Designing a helical minibinder against a bacterial GCN5-related N-acetyltransferase

The site on this bacterial GCN5-related N-acetyltransferase is a largely helical surface where proline, alanine, leucine and methionine lie among polar and acidic side chains. A binder has to cover the nonpolar parts without stripping water from polar groups that it cannot partner.

Target sequence: MNIIDLSAEPEHIPTLAAWHHQEWAYLNPGGTLADRMNRMQGYLSKGLVPSTFVFKQDGQLAGSAALLASDMDTRPRLTPWLASVFVAPPFRRQGIGGELVRHVMSRAKLGGIETLYLFTPDQQAFYEKLGWQMLSREAYRGAVVTVMQARLQAR

The starting binder has 78 residues and meets the target with two helices: HNEENSEEARELRRLIRIVRRMRRVVERRMKATRREMERSGNEDPDLSALYERLMFIMAALMMIQIELERRLRRAEAQ

Predicted structure:
Amino acid sequence: MNIIDLSAEPEHIPTLAAWHHQEWAYLNPGGTLADRMNRMQGYLSKGLVPSTFVFKQDGQLAGSAALLASDMDTRPRLTPWLASVFVAPPFRRQGIGGELVRHVMSRAKLGGIETLYLFTPDQQAFYEKLGWQMLSREAYRGAVVTVMQARLQAR
Amino acid sequence: HNEENSEEARELRRLIRIVRRMRRVVERRMKATRREMERSGNEDPDLSALYERLMFIMAALMMIQIELERRLRRAEAQ
């Protein structure tokens, strides 16, 4: 199994926080690396929401995806969210992102979650191939993002 | 092929190896500290403080490694 719950190996938090900060700091003006590490520590609570999953290949941390209660503060009624989907550059184009996303969707489905949400500035086509559909395009913190949903339960 | 760019790339690779080694040491210390915290029921404030310091050291090493890797890619371009 290449995917594990971050709570089993929380020592990866600084590495993930550094990657996420480098990738998405522009969406969190004023946010610090320390703030991000503190939030990730809080996500190690018991239960499915919140949780963070990591992908490891040959003993190396390759990527992450999270299931969170909230993400876009402008959309407080949408919950829960797929968030923090990241694959480190050396591991890209090997299907790891898709494996992480499908893992979170599967865990959410088994947990009785009916609909997941995400927002993405530039990965709409990737998520559409995984069964997500667009809800809107909107301005968010200085970027235009696509808000998407995935329905996890049959009718 | 610029000899200065090749020498810079070789030096950057050496520095990245050093940072990776340091990260492995810090990771081992983080794991050991977490295990000791768990044995004490997560109630020892000295262990909690040590773990937090190790987290920040690891974050700093990661930011250094990210920057070195960026410079290496630039030195290898052409």

All structures and binding outcomes here are computed, and none has been measured. Each candidate is made from the template, meaning the best design so far, and is compared with it. Mutations are always in the binder.

Candidate 1. Does the variant with M63F and Q65E, both in helix 2, retain less affinity for the target than the template? Prediction: Yes, it retains far less. Binder M63 rests against target A18 and L33, whereas the phenylalanine lies against target H21 and Q22, and binder K31 loses its contact with target E11. Position 65 has no stable partner as either glutamine or glutamate. The shifted packing may matter, but its effect cannot be separated from that of the added charge. Neither mutation is kept.

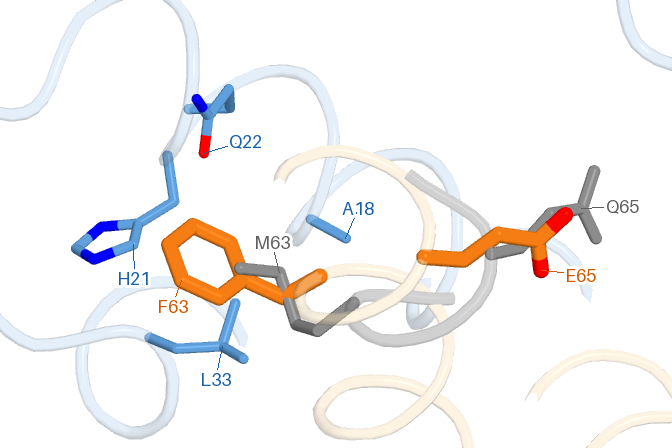
M63F and Q65E are shown with target A18, H21, Q22 and L33, with old side chains in gray, new ones in orange and target residues in blue. Here and below, any dashes link polar atoms that lie close in one sampled model; the text goes by what most predictions agree on, which may be fewer bonds.

Candidate 2. Does E69H, in helix 2, weaken the interaction between binder and target? Prediction: Yes, it weakens the interaction. Neither glutamate nor histidine makes a lasting contact here, so direct contacts do not explain the result. Binder A59 does lose its packing against target L33, which suggests an indirect effect on how the helix sits. The template stands.

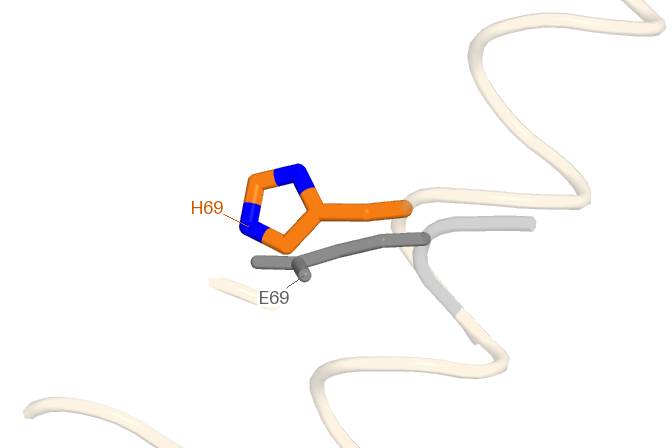
E69H is shown with no target residue close enough to draw.

Candidate 3. Would you expect M62L and R70L, both in helix 2, to destabilise the complex? Prediction: Yes, the complex is likely much destabilised. Binder M62 spans target T15, A18 and W19, while the leucine meets P14 and T15. Position 70 only grazes target Q22 before and after. Binder A59 gains target P14, but binder M30, K31 and M55 lose target P14, E11 and M37, respectively. Leucine's forked end may fit poorly and displace its neighbours, although R70L could contribute. Both are discarded.

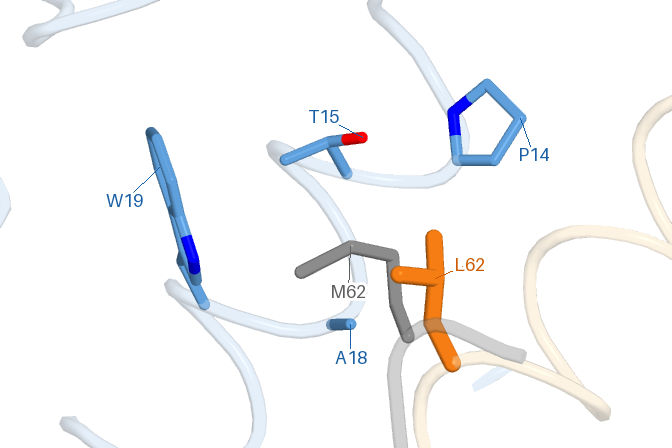
M62L is shown with target P14, T15, A18 and W19.

Candidate 4. Do R34I in helix 1 and M55V in helix 2 cost us anything in binding? Prediction: Yes, a great deal of binding is lost. In the template, binder R34 leans on target P10 and forms a salt bridge with E11, while binder M55 reaches among target I13, P14, M37 and Q41. The variant cannot be placed reliably on the target, so its contacts are unknown. Shorter, beta-branched side chains plausibly lack the reach, but neither mutation can be blamed alone. The template is unchanged.

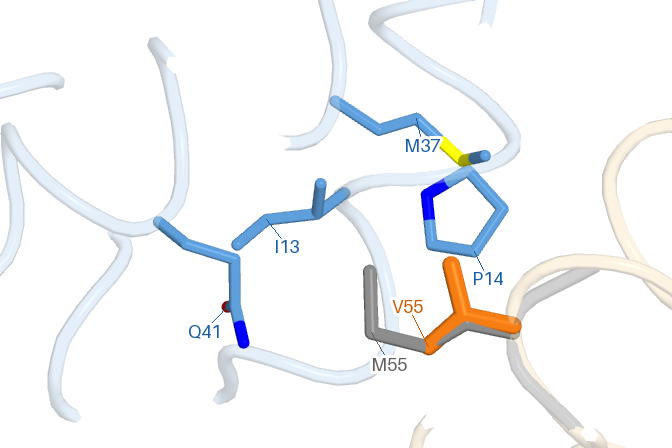
M55V is laid onto the template's pose, beside target I13, P14, M37 and Q41.

Candidate 5. Does the E67D variant retain less affinity than the template? Prediction: No, it retains about the same. The mutation shortens a helix 2 side chain while preserving its negative charge. Neither version holds a contact with the target, which probably explains the indifference. E67D is not carried forward.

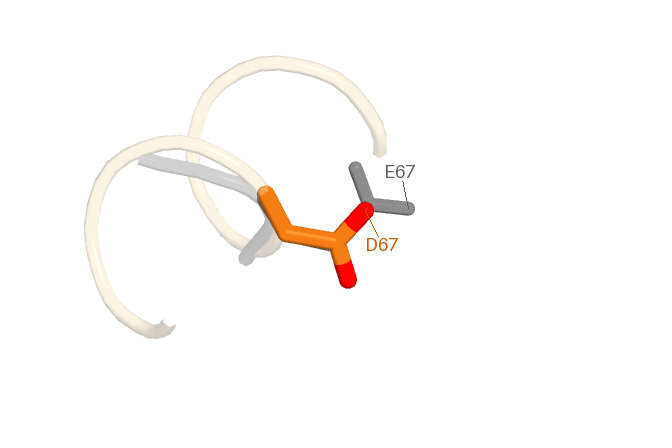
E67D is shown with no target residue near enough to include.

Candidate 6. Do L15R and E38K, both in helix 1, weaken the interaction? Prediction: No, the interaction is essentially unaffected. Together they make the binder more positive, yet neither position engages the target before or after. Charge added at these positions seems to offer little, and the template stays.

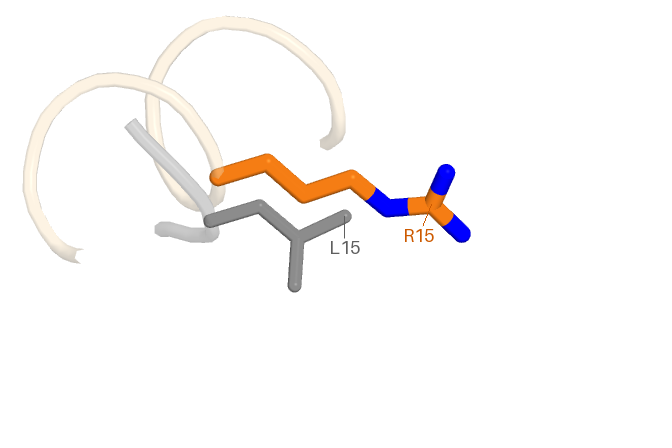
L15R is shown with no target residue within drawing range.

Candidate 7. Would you expect M62T, in helix 2, to destabilise the complex? Prediction: No, the complex is likely stabilised. Threonine keeps methionine's contacts with target T15 and A18 and gives up W19, while binder R23 gains a hydrogen bond to target T15. A compact side chain may let the helices settle so that this bond can form. Unlike the leucine of candidate 3, threonine also stays against target A18. This candidate becomes the template.

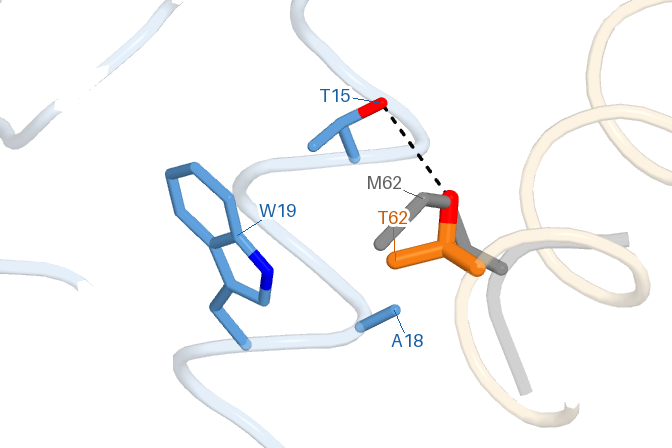
M62T is shown with target T15, A18 and W19.

Candidate 8. Do R34E in helix 1 and R70M in helix 2 cost us anything in binding? Prediction: Yes, binding falls sharply. Binder R34 lies against target P10 and E11 and pairs with the charge of E11, while binder R70 has no regular partner. No trustworthy bound arrangement emerges for the variant. Repulsion between the new glutamate and target E11 is a reasonable inference, though R34E is not tested alone. Both mutations are dropped.

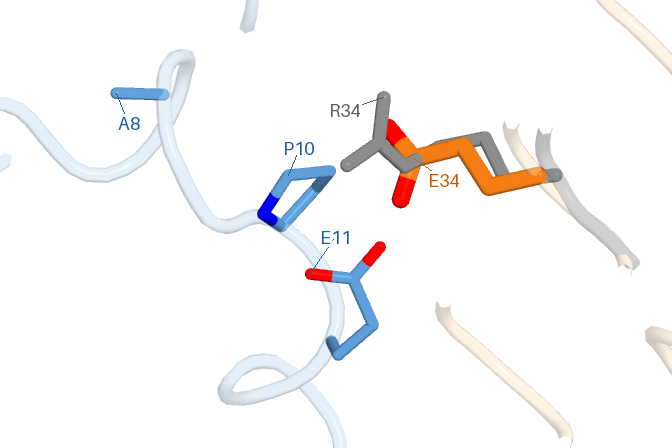
R34E is laid onto the template's pose, beside target A8, P10 and E11.

Candidate 9. Does the F56V variant retain less affinity than the template? Prediction: No, it retains about the same. Binder F56, in helix 2, covers target A34 and M37, whereas the smaller valine makes no persistent contact. The ring apparently contributes little, a reminder that a visible contact need not be an important one. The template keeps F56.

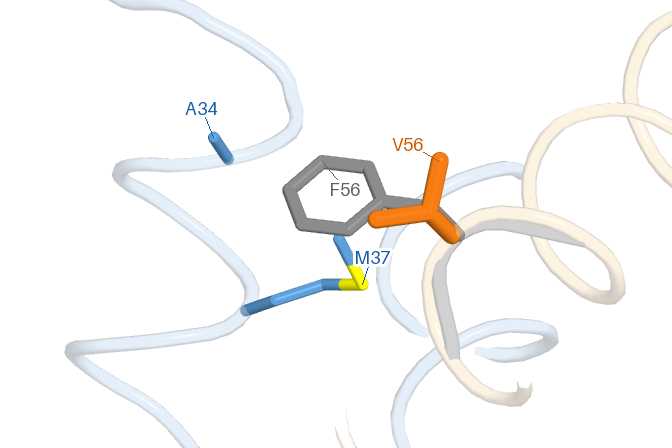
F56V is shown with target A34 and M37.

Candidate 10. Do E27T and R34L, both in helix 1, weaken the interaction? Prediction: No, it is essentially unaffected. Binder E27 brushes target E11 and H12, and the threonine brushes only E11. Leucine at 34 still packs against target P10 but gives up the packing and salt bridge with E11. The bridge is therefore dispensable in this pairing, perhaps because removing the binder's nearby acid offsets its loss. Neither mutation is adopted.

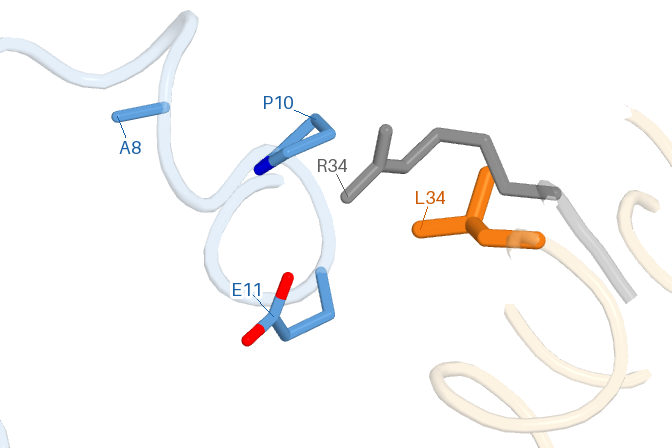
R34L is shown with target A8, P10 and E11.

Candidate 11. Would you expect M63F and E76L, both in helix 2, to destabilise the complex? Prediction: No, the complex is likely stabilised. In this template binder M63 meets only target A18, while the phenylalanine extends across A18, H21 and L33. Position 76 stays out of the interface in both forms. Broader burial by the ring is a plausible reason, although the pair shares the credit. The contrast with candidate 1, where the ring sits differently, may reflect the presence of binder T62 or the different accompanying mutation. M63F and E76L join M62T in the template.

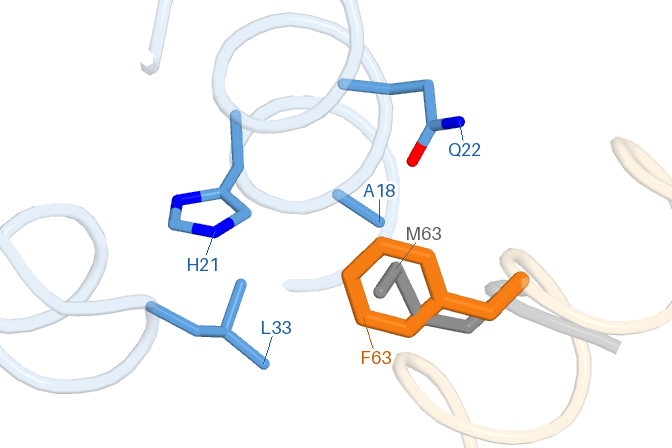
M63F is shown with target A18, H21, Q22 and L33.

Candidate 12. Do A59V and F63E, both in helix 2, cost us anything in binding? Prediction: Yes, binding is reduced. Binder A59 only skims target P14, A18 and L33, and valine packs more fully against P14, L33 and M37. Glutamate at 63, however, trades the ring's coverage of target A18, H21 and L33 for a faint touch on L33, and binder M55 loses target I13 and Q41. A carboxylate probably suits this largely nonpolar patch poorly, and the valine may also crowd the interface. The template stands.

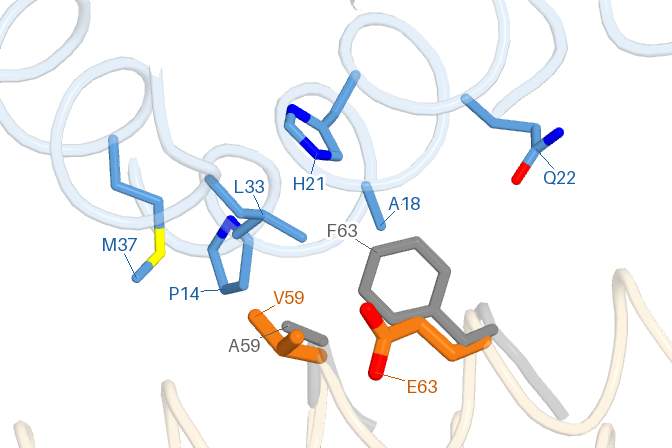
A59V and F63E are shown with target P14, A18, H21, Q22, L33 and M37.

Candidate 13. Does the F56Y variant retain less affinity than the template? Prediction: No, it holds about as much. The helix 2 ring moves from target A34 and M37 to L33 and M37, and its added hydroxyl brings no evident benefit. As with valine, the position appears tolerant. F56Y is not kept.

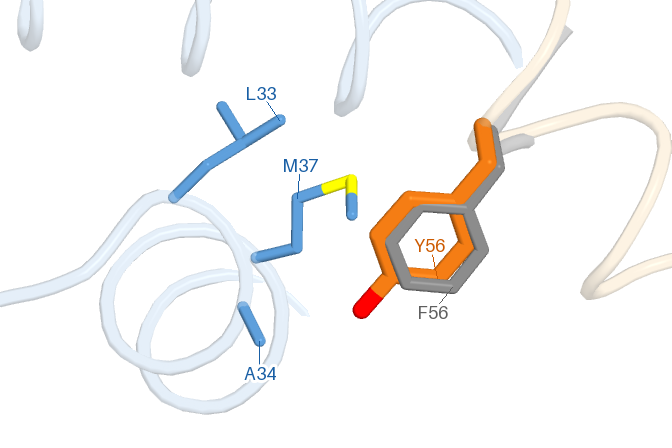
F56Y is shown with target L33, A34 and M37.

Candidate 14. Does E69H weaken the interaction when made in the present template? Prediction: No, the interaction is essentially unaffected. Binder E69 just reaches target P90, and histidine settles against it, apparently to little advantage. The same mutation is predicted to weaken the starting design in candidate 2, so its effect seems to depend on the surrounding sequence. The template keeps E69.

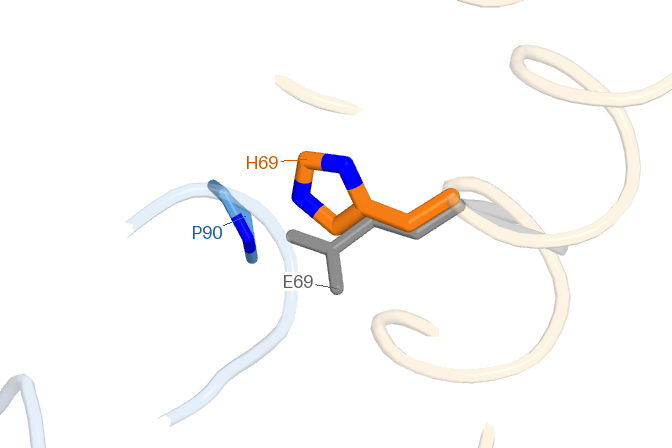
E69H is shown with target P90.

Candidate 15. Would you expect F56Y and E69H together to destabilise the complex? Prediction: No, its stability likely stays the same. The tyrosine keeps target M37 but not A34, the histidine turns a glancing touch on target P90 into packing, and binder M55 loses target Q41. These helix 2 mutations appear as neutral together as they are separately in this template, and neither is carried forward.

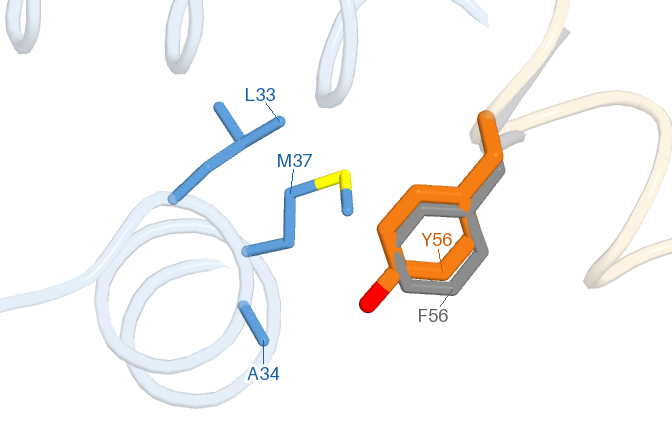
F56Y is shown beside target L33, A34 and M37.

Candidate 16. Do F56L and F63H, both in helix 2, cost us anything in binding? Prediction: Yes, the cost is large. Leucine at 56 loses target A34 and scarcely reaches M37. Histidine at 63 maintains none of phenylalanine's contacts with target A18, H21 and L33. Since position 56 tolerates valine and tyrosine, suspicion falls on the smaller, more polar ring at 63, though this pair cannot prove it. Both are discarded.

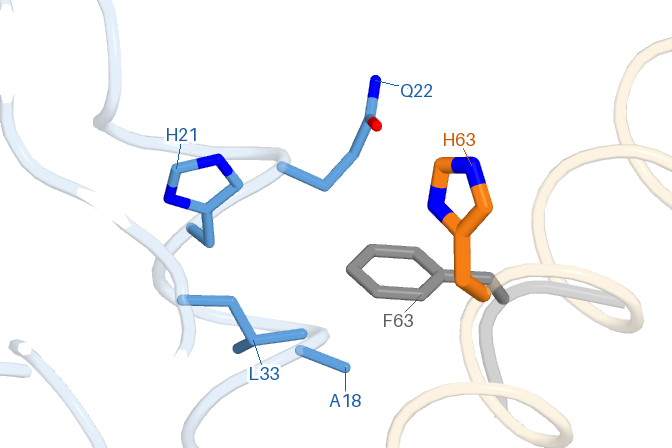
F63H is shown with target A18, H21, Q22 and L33.

Candidate 17. Does the variant with R23Y and K31Y, both in helix 1, retain less affinity than the template? Prediction: Yes, it retains far less. In the template, binder R23 donates a hydrogen bond to target T15, and binder K31 lies along target E11. The variant's placement is too uncertain to assign contacts. Replacing flexible, positive side chains with bulky rings may spoil both the fit and the charge balance, but their separate effects are unknown. The template is unchanged.

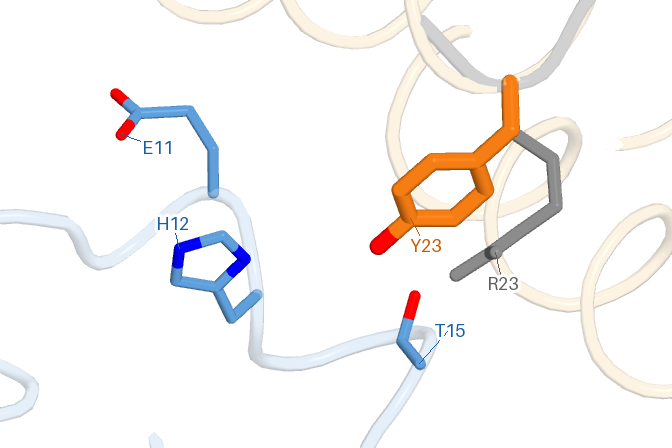
R23Y is laid onto the template's pose, beside target E11, H12 and T15.

The best design overall is candidate 11, which carries M62T, M63F and E76L. It is predicted to bind better than the starting design, and its interface is modelled with confidence.

Final sequence: HNEENSEEARELRRLIRIVRRMRRVVERRMKATRREMERSGNEDPDLSALYERLMFIMAALTFIQIELERRLRRALAQ

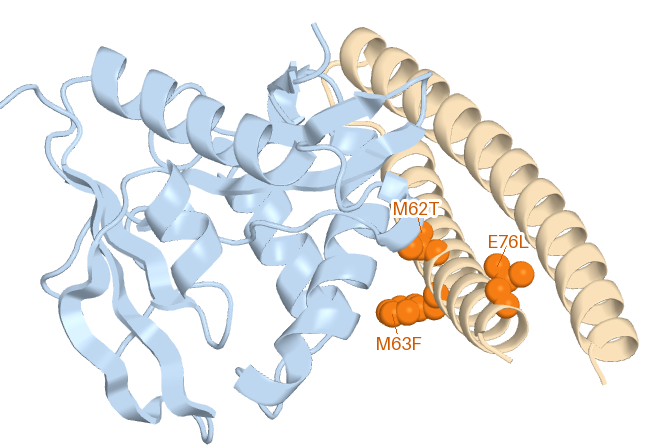
The whole final complex is shown with the target in pale blue, the binder in pale orange and the side chains changed by M62T, M63F and E76L as orange spheres.

The predictions favor a binder whose helix 2 lays mostly nonpolar side chains across the target's helices. Compact threonine at binder 62, against target T15 and A18, has the most direct support. Beside it, phenylalanine at 63 covers target A18, H21 and L33, although its predicted benefit appears only together with T62 and L76. Long, flexible binder M55 reaches target I13, P14, M37 and Q41. Binder M30 and M58 on target P14, and binder I66 on target W19 and Q22, complete the modelled packing but are never varied.

On helix 1, the predictions favor keeping binder R23 as a hydrogen-bond donor to target T15, with binder K31 and R34 beside target E11. Leucine can stand in at 34 when paired with E27T. Binder position 56 is permissive, positions 15, 38 and 67 accept the changes tried, and position 69 depends on context.

The mutations to avoid, each seen only as part of a pair, are those that put an acid at binder 34, glutamate or histidine at 63, leucine at 62, beta-branched residues at both 34 and 55, or tyrosines at both 23 and 31. The predictions also disfavor combining M63F with Q65E in the starting design.